Designing an antibody against a helix-turn-helix regulator

The target is a bacterial helix-turn-helix transcriptional regulator, or possibly one domain of it. The site spans two helical stretches and their adjoining loops, mixing charged side chains with hydrophobic ones.

Target sequence: MAANPELEKFGKQLRKLRKTRELSQEKLAELTGLHRTYIGGIERGERNVSLVNIVRLAKALSVSPSELLKQIE

Starting antibody Fv: VH: EVQLVQSGAEVKKPGSSVKVSCKASGGTLSYHIISWVRQAPGQGLEWMGGIYVSLGKANYAQKFQGRVTITADESTSTAYMELSSLRSEDTAVYYCARRGDSRWFLASWGQGTLVTVSS VL: NFMLTQPHSVSESPGKTVTISCTRSSGSISSHYVYWYQQRPGSAPTTVIYRSNKRPSGVPDRFSGSIDSSSNSASLTISGLKTEDEADYYCQSIDSDKDLVVFGGGTKLTVL

The two are predicted to dock like this:
């Protein structure tokens, strides 16, 4: 998938929230049931994440889904 | 602001169980983690476990594994901690705490629930 | 698993500065955040430092937190000591990969 500013902003926000919660990509993968390389791709802006997976990530990060989308406006 | 309001003090006999509630007032537990921490008289803070409320996933300190069950009900904004096979050493104040939001990392603590285990 | 070691007690005069240490037994103190809680007698703990060096709203700026990687420790520093600072202080860290939350043993601060 070509570079996309929304995916880059989402990926940076995901990485920030994950690090603030002191979670490795491996631990976030475990909590969400997603593969670690998929999470890495999202954080680098390389994956177009689904709404269902946004909600799954939010639950594991203990934030509302809106907080994950905050930088996209 | 969210306040965590806990159930009242309890007196229990050895071998019984206790279930303490922790209700969020002025907010929600959805998308939060609730931790349970106890403090025996004159002692320090001891983490018992916690729950990722919206995942329904609880984690326990090894010391309490098998005796503690932590649950939450999002519809009532209430978390619960149940400790079984009570002993006199379980006499303590039991606290719930909510870890903070995305802008501010603030721990909000409940007022504490005294559980006394005596014969 | 790791332990966090605090001095059992510290004391200092009003207006002076005190530092409470929190030493991690294994793994790097810098790999995870350190949190500091204040507990006055008969009350629930409250947070005075989060994410190692940040203050929640309402906590005076005379409270500060720091990390020293060389001694594998965290410190809570309270300057301009006031009698209301007399309390028990606990540090806390985590190992998120093992779902471990650990408190230090606590430090009684006496202001005399």
């Amino acid at each position: 998938m070509a570079a996309n500013p929304e995916l880059e902003k989402f990926g940076k926000q995901l990485r920030k929230l994950r690090k603030t919660r002191e979670l490795s990509q491996e631990k976030l993968a475990e909590l969400t049931g997603l593969h670690r390389t998929y999470i890495g791709g999202i954080e680098r802006g390389e994956r177009n994440v689904s709404l269902v997976n946004i909600v799954r990530l939010a639950k594991a990060l203990s934030v509302s889904p809106s907080e994950l989308l905050k930088q996209i406006e | 602001e969210v306040q965590l309001v806990q159930s009242g003090a309890e007196v229990k006999k050895p071998g019984s169980s206790v279930k303490v509630s922790c209700k969020a007032s002025g907010g929600t537990l959805s998308y939060h983690i609730i931790s349970w921490v106890r403090q025996a008289p004159g002692q320090g803070l001891e983490w018992m476990g916690g729950i990722y409320v919206s995942l329904g996933k609880a984690n326990y300190a090894q010391k309490f594994q098998g005796r503690v069950t932590i649950t939450a009900d999002e519809s009532t904004s209430t978390a619960y901690m149940e400790l079984s096979s009570l002993r006199s050493e379980d006499t303590a104040v039991y606290y719930c705490a909510r870890r903070g939001d995305s802008r501010w990392f603030l721990a909000s603590w409940g007022q504490g629930t005294l559980v006394t285990v005596s014969s | 698993n790791f332990m966090l070691t605090q001095p059992h007690s510290v004391s200092e005069s009003p207006g002076k500065t005190v530092t409470i240490s929190c030493t991690r037994s294994s793994g790097s103190i810098s790999s995870h955040y350190v949190y500091w809680y204040q507990q006055r007698p008969g009350s629930a703990p409250t947070t005075v430092i989060y994410r190692s060096n940040k203050r929640p709203s309402g906590v005076p700026d005379r409270f500060s937190g720091s990390i020293d990687s060389s001694s594998n420790s965290a410190s809570l520093t309270i300057s301009g000591l006031k009698t209301e600072d007399e309390a028990d202080y606990y540090c806390q860290s985590i190992d998120s990969d093992k779902d471990l939350v650990v408190f230090g043993g606590g430090t009684k601060l006496t202001v005399l």

Antibody residues are marked VH or VL, and unmarked residues belong to the target. Numbering runs sequentially along each chain. All structures and binding effects here are computed estimates that experiments would need to confirm.

At the start, VH rests against L31 and the stretch from A58 to P65, while VL gathers around E22 and reaches K27. Each variant builds on the current lead, initially this design.

VL H32 packs against E22 and hydrogen bonds to it, and VL D99 forms a salt bridge with K27. Is binding better after VL H32→K/D99→W?

Result: No, it is predicted to be far worse. The variant has no reliable bound pose, so its contacts are unknown. Losing the salt bridge is a plausible cause, but either mutation could be responsible.

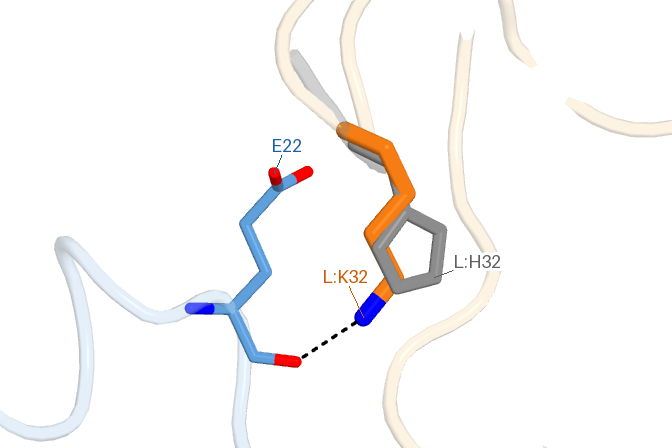
VL H32→K beside E22, with the old side chain gray, the new one orange and the target blue. Here and below, any dashes link polar atoms that lie close in one sampled model; some don't hold up in repeat predictions, and the text doesn't count them.

VL R51 grazes T20, while VL S96 sits against E22 and hydrogen bonds to its backbone. How would VL R51→G/S96→Y change the interaction?

Result: It would be expected to weaken greatly. Again, no dependable pose emerges. Tyrosine may be too bulky for the serine's place, or glycine may loosen its loop.

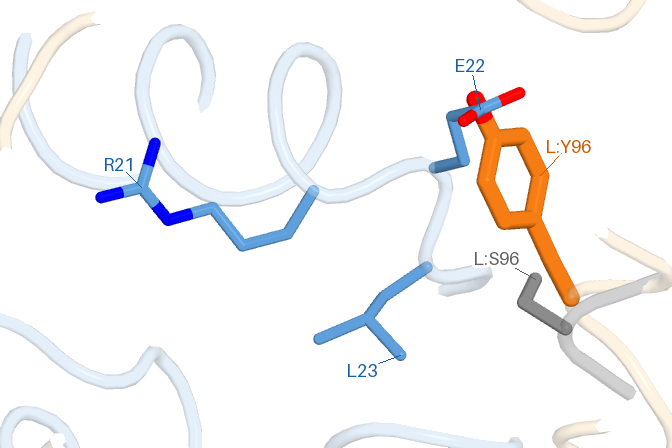
VL S96→Y near R21, E22 and L23, with the variant laid onto the earlier design's pose.

Next to VL H32 and its bond to E22, VL Y33 touches T20 and E22, bonding to the latter through its backbone. Does VL H32→N/Y33→F impair binding?

Result: No, predicted binding improves, and this becomes the current lead. Asparagine keeps the E22 hydrogen bond without the packing, and phenylalanine keeps the tyrosine's contacts. The histidine ring and tyrosine hydroxyl seem dispensable, though the contacts don't explain the gain.

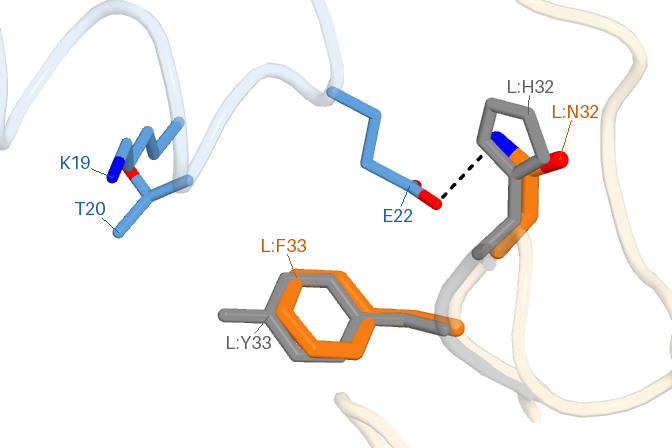
VL H32→N/Y33→F beside K19, T20 and E22.

VH Y52 leans on L31, while VL D97 has no lasting target contact in this lead. What does VH Y52→L/VL D97→S do to affinity?

Result: It lowers predicted affinity. Leucine still meets L31, serine stays unengaged, and VL Y35 even gains a hydrogen bond to E22. The contacts offer no clear reason for the decline.

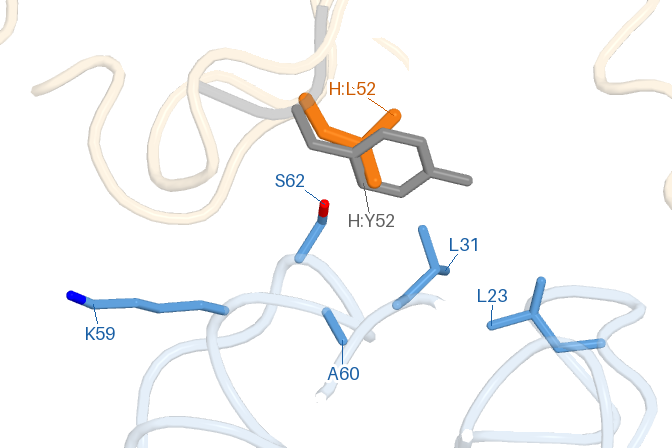
VH Y52→L near L23, L31, A60 and S62.

VH W104, in the third heavy-chain loop, lies against R21. Is binding better after VH W104→D?

Result: No, it is computed to be worse. Aspartate might pair with arginine in principle, but here it finds no stable partner. The broad tryptophan ring probably gives R21 a surface that a short acid cannot.

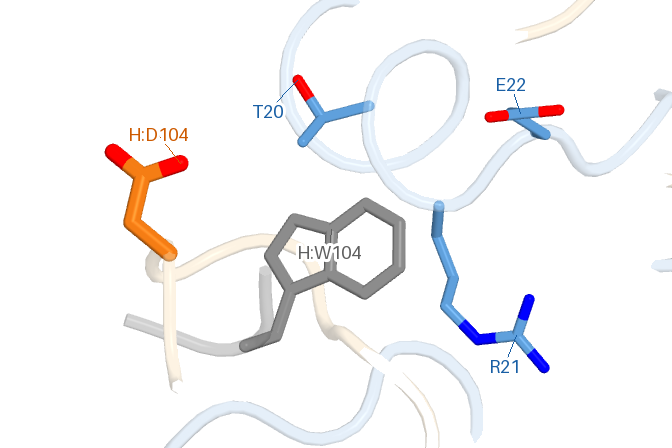
VH W104→D near T20, R21 and E22.

VH Y31 covers A58, K59, V63, S64 and P65, while VL I94 only brushes E22. How would VH Y31→F/VL I94→V change the interaction?

Result: It would weaken sharply, by prediction, although both replacements keep the old contacts. Elsewhere, VL F33 loses T20, and VH R99 engages S62 but comes close to R21. Repulsion between the two arginines may contribute.

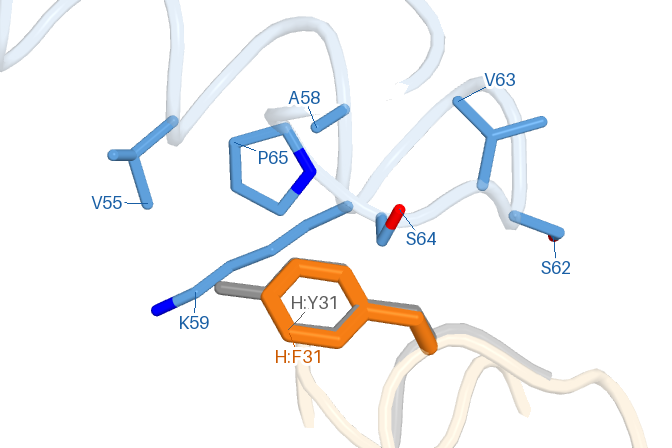
VH Y31→F among A58, K59, V63, S64 and P65.

In the current lead, VH R99 makes no consistent contact with the target. Does VH R99→D impair binding?

Result: No, it improves modelled binding and is carried forward. The aspartate forms a salt bridge with R21, while VH S102 and VH R103 gain hydrogen bonds to the backbones of T20 and R21, respectively. Matching the charge likely settles the loop, outweighing the lost contact of VL F33 with T20 and the approach of VH K57 to the similarly charged K27.

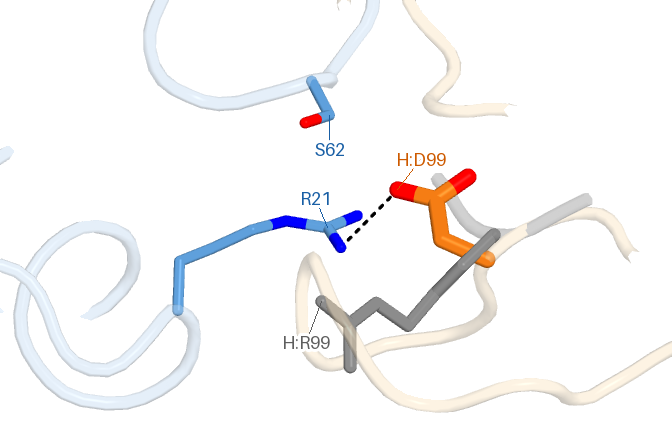
VH R99→D with R21 and S62.

VH I33 rests on S62, and VH Y52 on L31. What does VH I33→R/Y52→L do to affinity?

Result: Expected affinity falls steeply. Both new residues only skim the target, and VH R103 loses its hydrogen bonds to the R21 and E22 backbones. Looser packing here may unsettle the neighboring loop.

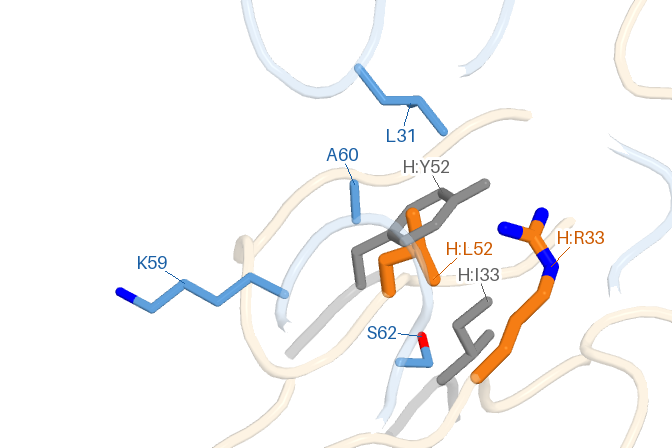
VH I33→R/Y52→L near L31, K59, A60 and S62.

VL I94 now packs against E22, and VH Y52 still meets L31. Is binding better after VH Y52→W/VL I94→K?

Result: No, the prediction is far worse. Both positions keep their packing and add hydrogen bonds, tryptophan to the A60 backbone and lysine to that of R21. But VH S102 and VH R103 lose their bonds to the target backbone, suggesting that the new contacts displace more valuable ones.

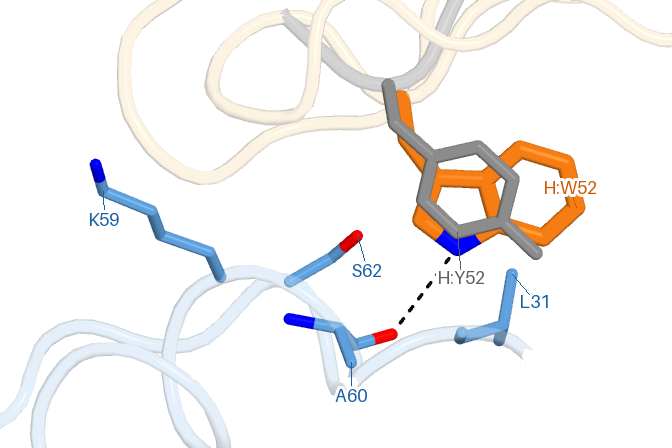
VH Y52→W near L31, K59, A60 and S62.

VH Y31 covers its patch from A58 to P65 and shares a backbone hydrogen bond with V63, while VH D99 pairs with R21. How would VH Y31→D/D99→R change the interaction?

Result: The modelled interaction would be much weaker, with no trustworthy pose. The variant removes a broad aromatic contact and undoes a helpful charge swap, and both may matter.

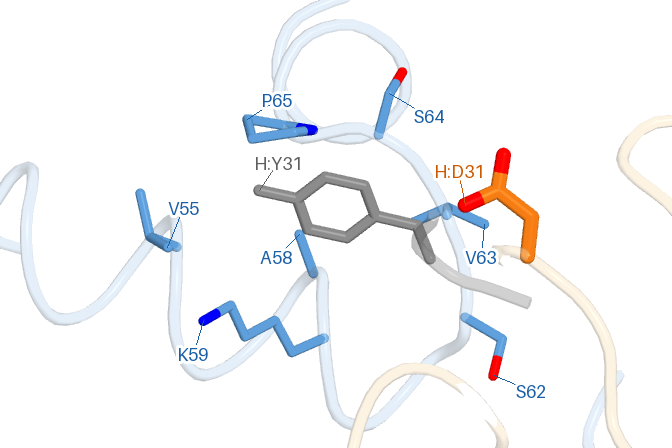
VH Y31→D with A58, K59, V63, S64 and P65.

VH S102 hydrogen bonds to the backbone of T20. Does VH S102→P impair binding?

Result: Yes, predicted binding is severely impaired. Proline has no hydroxyl and hardly reaches T20. VH R103 and VL Y35 also lose hydrogen bonds with E22, so the rigid ring probably reshapes the loop.

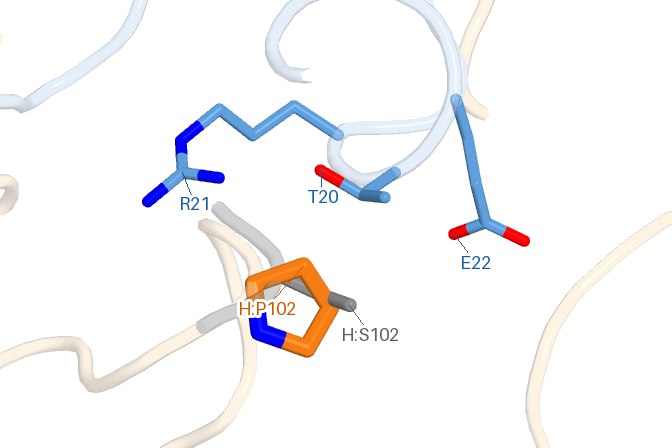
VH S102→P beside T20, R21 and E22.

VH S54 sits against K59. What does VH S54→D do to affinity?

Result: It greatly lowers computed affinity. Aspartate touches K59 without forming a salt bridge, while VH Y31 loses A58 and K59, and VH I33 loses S62. An opposite charge nearby apparently cannot make up for disturbed packing.

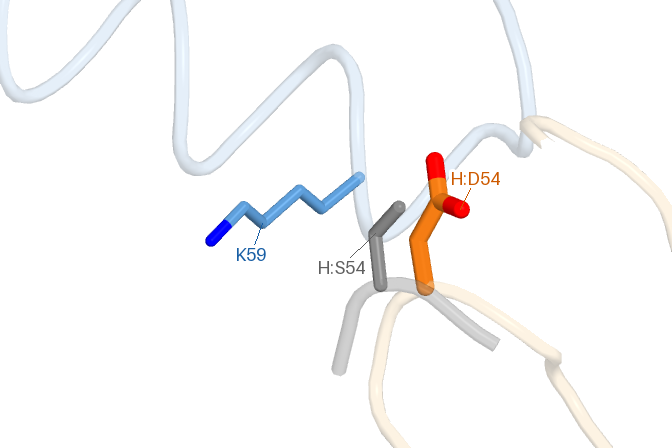
VH S54→D beside K59.

VH Y52 contacts L31, and VL D99 holds its salt bridge with K27. Is binding better after VH Y52→W/VL D99→L?

Result: No, it is expected to be worse. Tryptophan adds packing on A60 and a hydrogen bond to its backbone, and leucine lies against K27 and L31. These gains seem not to repay the loss of the salt bridge and of the bonds from VH R103 to the target backbone.

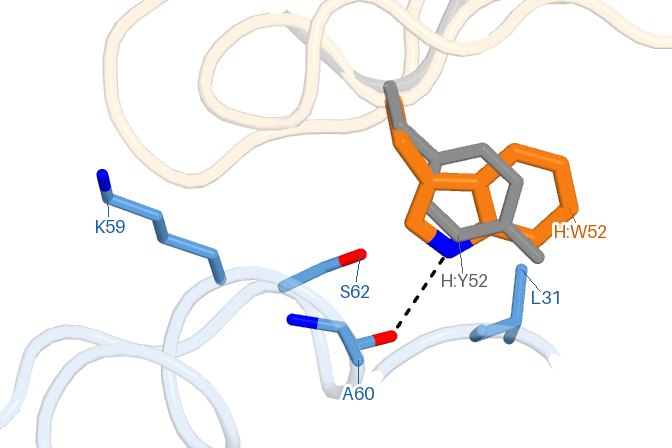
VH Y52→W with L31, K59, A60 and S62.

VL I29 has no persistent target contact, while VL I94 presses against E22. How would VL I29→V/I94→S change the interaction?

Result: It is predicted to strengthen, making this the current lead. Valine remains unengaged, serine touches E22 only lightly, and VL D97 gains a hydrogen bond to S24. Less hydrophobic bulk beside the glutamate may help the loop settle, though neither mutation is tested alone.

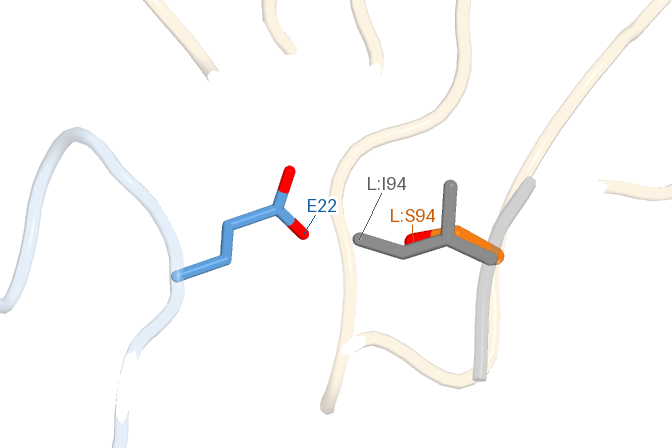
VL I94→S beside E22.

VH R103 lies against R21 and L23 and hydrogen bonds to the R21 and E22 backbones. VL S96 also touches E22 and bonds to its backbone. Does VH R103→K/VL S96→N impair binding?

Result: Yes, modelled binding is impaired. Lysine keeps the packing but loses the hydrogen bonds, and asparagine bonds to the R21 backbone instead. The VH D99 salt bridge and the bonds from VH G100 and VH S102 also disappear. Arginine's branched tip may organize this network, or asparagine may intrude on it.

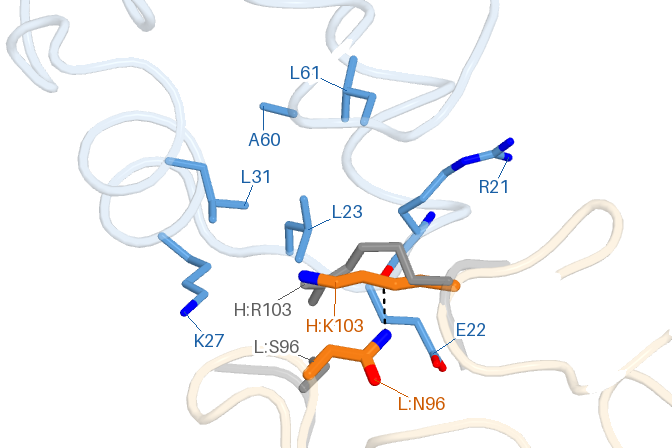
VH R103→K/VL S96→N around R21, E22 and L23.

The best design overall carries VH R99→D and VL I29→V/H32→N/Y33→F/I94→S. It is predicted to bind far better than the start, with a confidently modelled interface.

Final sequence: VH: EVQLVQSGAEVKKPGSSVKVSCKASGGTLSYHIISWVRQAPGQGLEWMGGIYVSLGKANYAQKFQGRVTITADESTSTAYMELSSLRSEDTAVYYCARDGDSRWFLASWGQGTLVTVSS VL: NFMLTQPHSVSESPGKTVTISCTRSSGSVSSNFVYWYQQRPGSAPTTVIYRSNKRPSGVPDRFSGSIDSSSNSASLTISGLKTEDEADYYCQSSDSDKDLVVFGGGTKLTVL

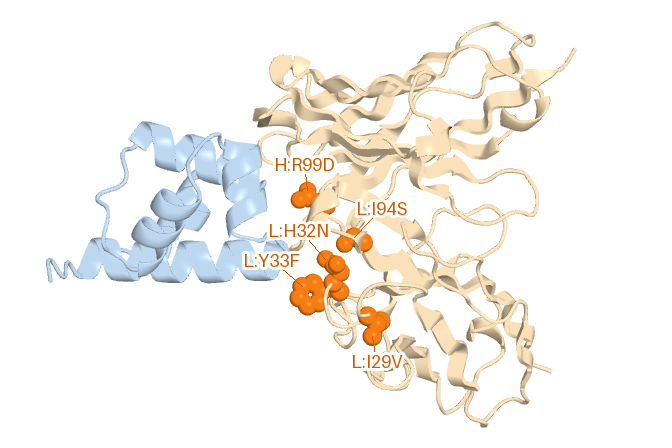
The final complex, with the target pale blue, the antibody pale orange and the mutated side chains as orange spheres.

So what does this target want? The predictions favor a polar network around T20, R21 and E22. An aspartate at VH 99 pairs with R21, serine at VH 102 and arginine at VH 103 bond to the target backbone, and tryptophan is preferred to aspartate at VH 104. Around E22, they favor compact polar residues at VL 32, 94 and 96 alongside phenylalanine at VL 33, with aspartates at VL 97 and 99 facing S24 and K27. The evidence for VH 103 and these VL positions comes only from paired mutations.

Across L31 and the stretch from A58 to P65, the predictions favor keeping the original packing of VH Y31, VH I33, VH Y52 and the small, neutral VH S54. They argue against a positive charge at VH 99, proline at VH 102, acids placed merely because a basic residue is near, and new contacts that come at the expense of the network around R21.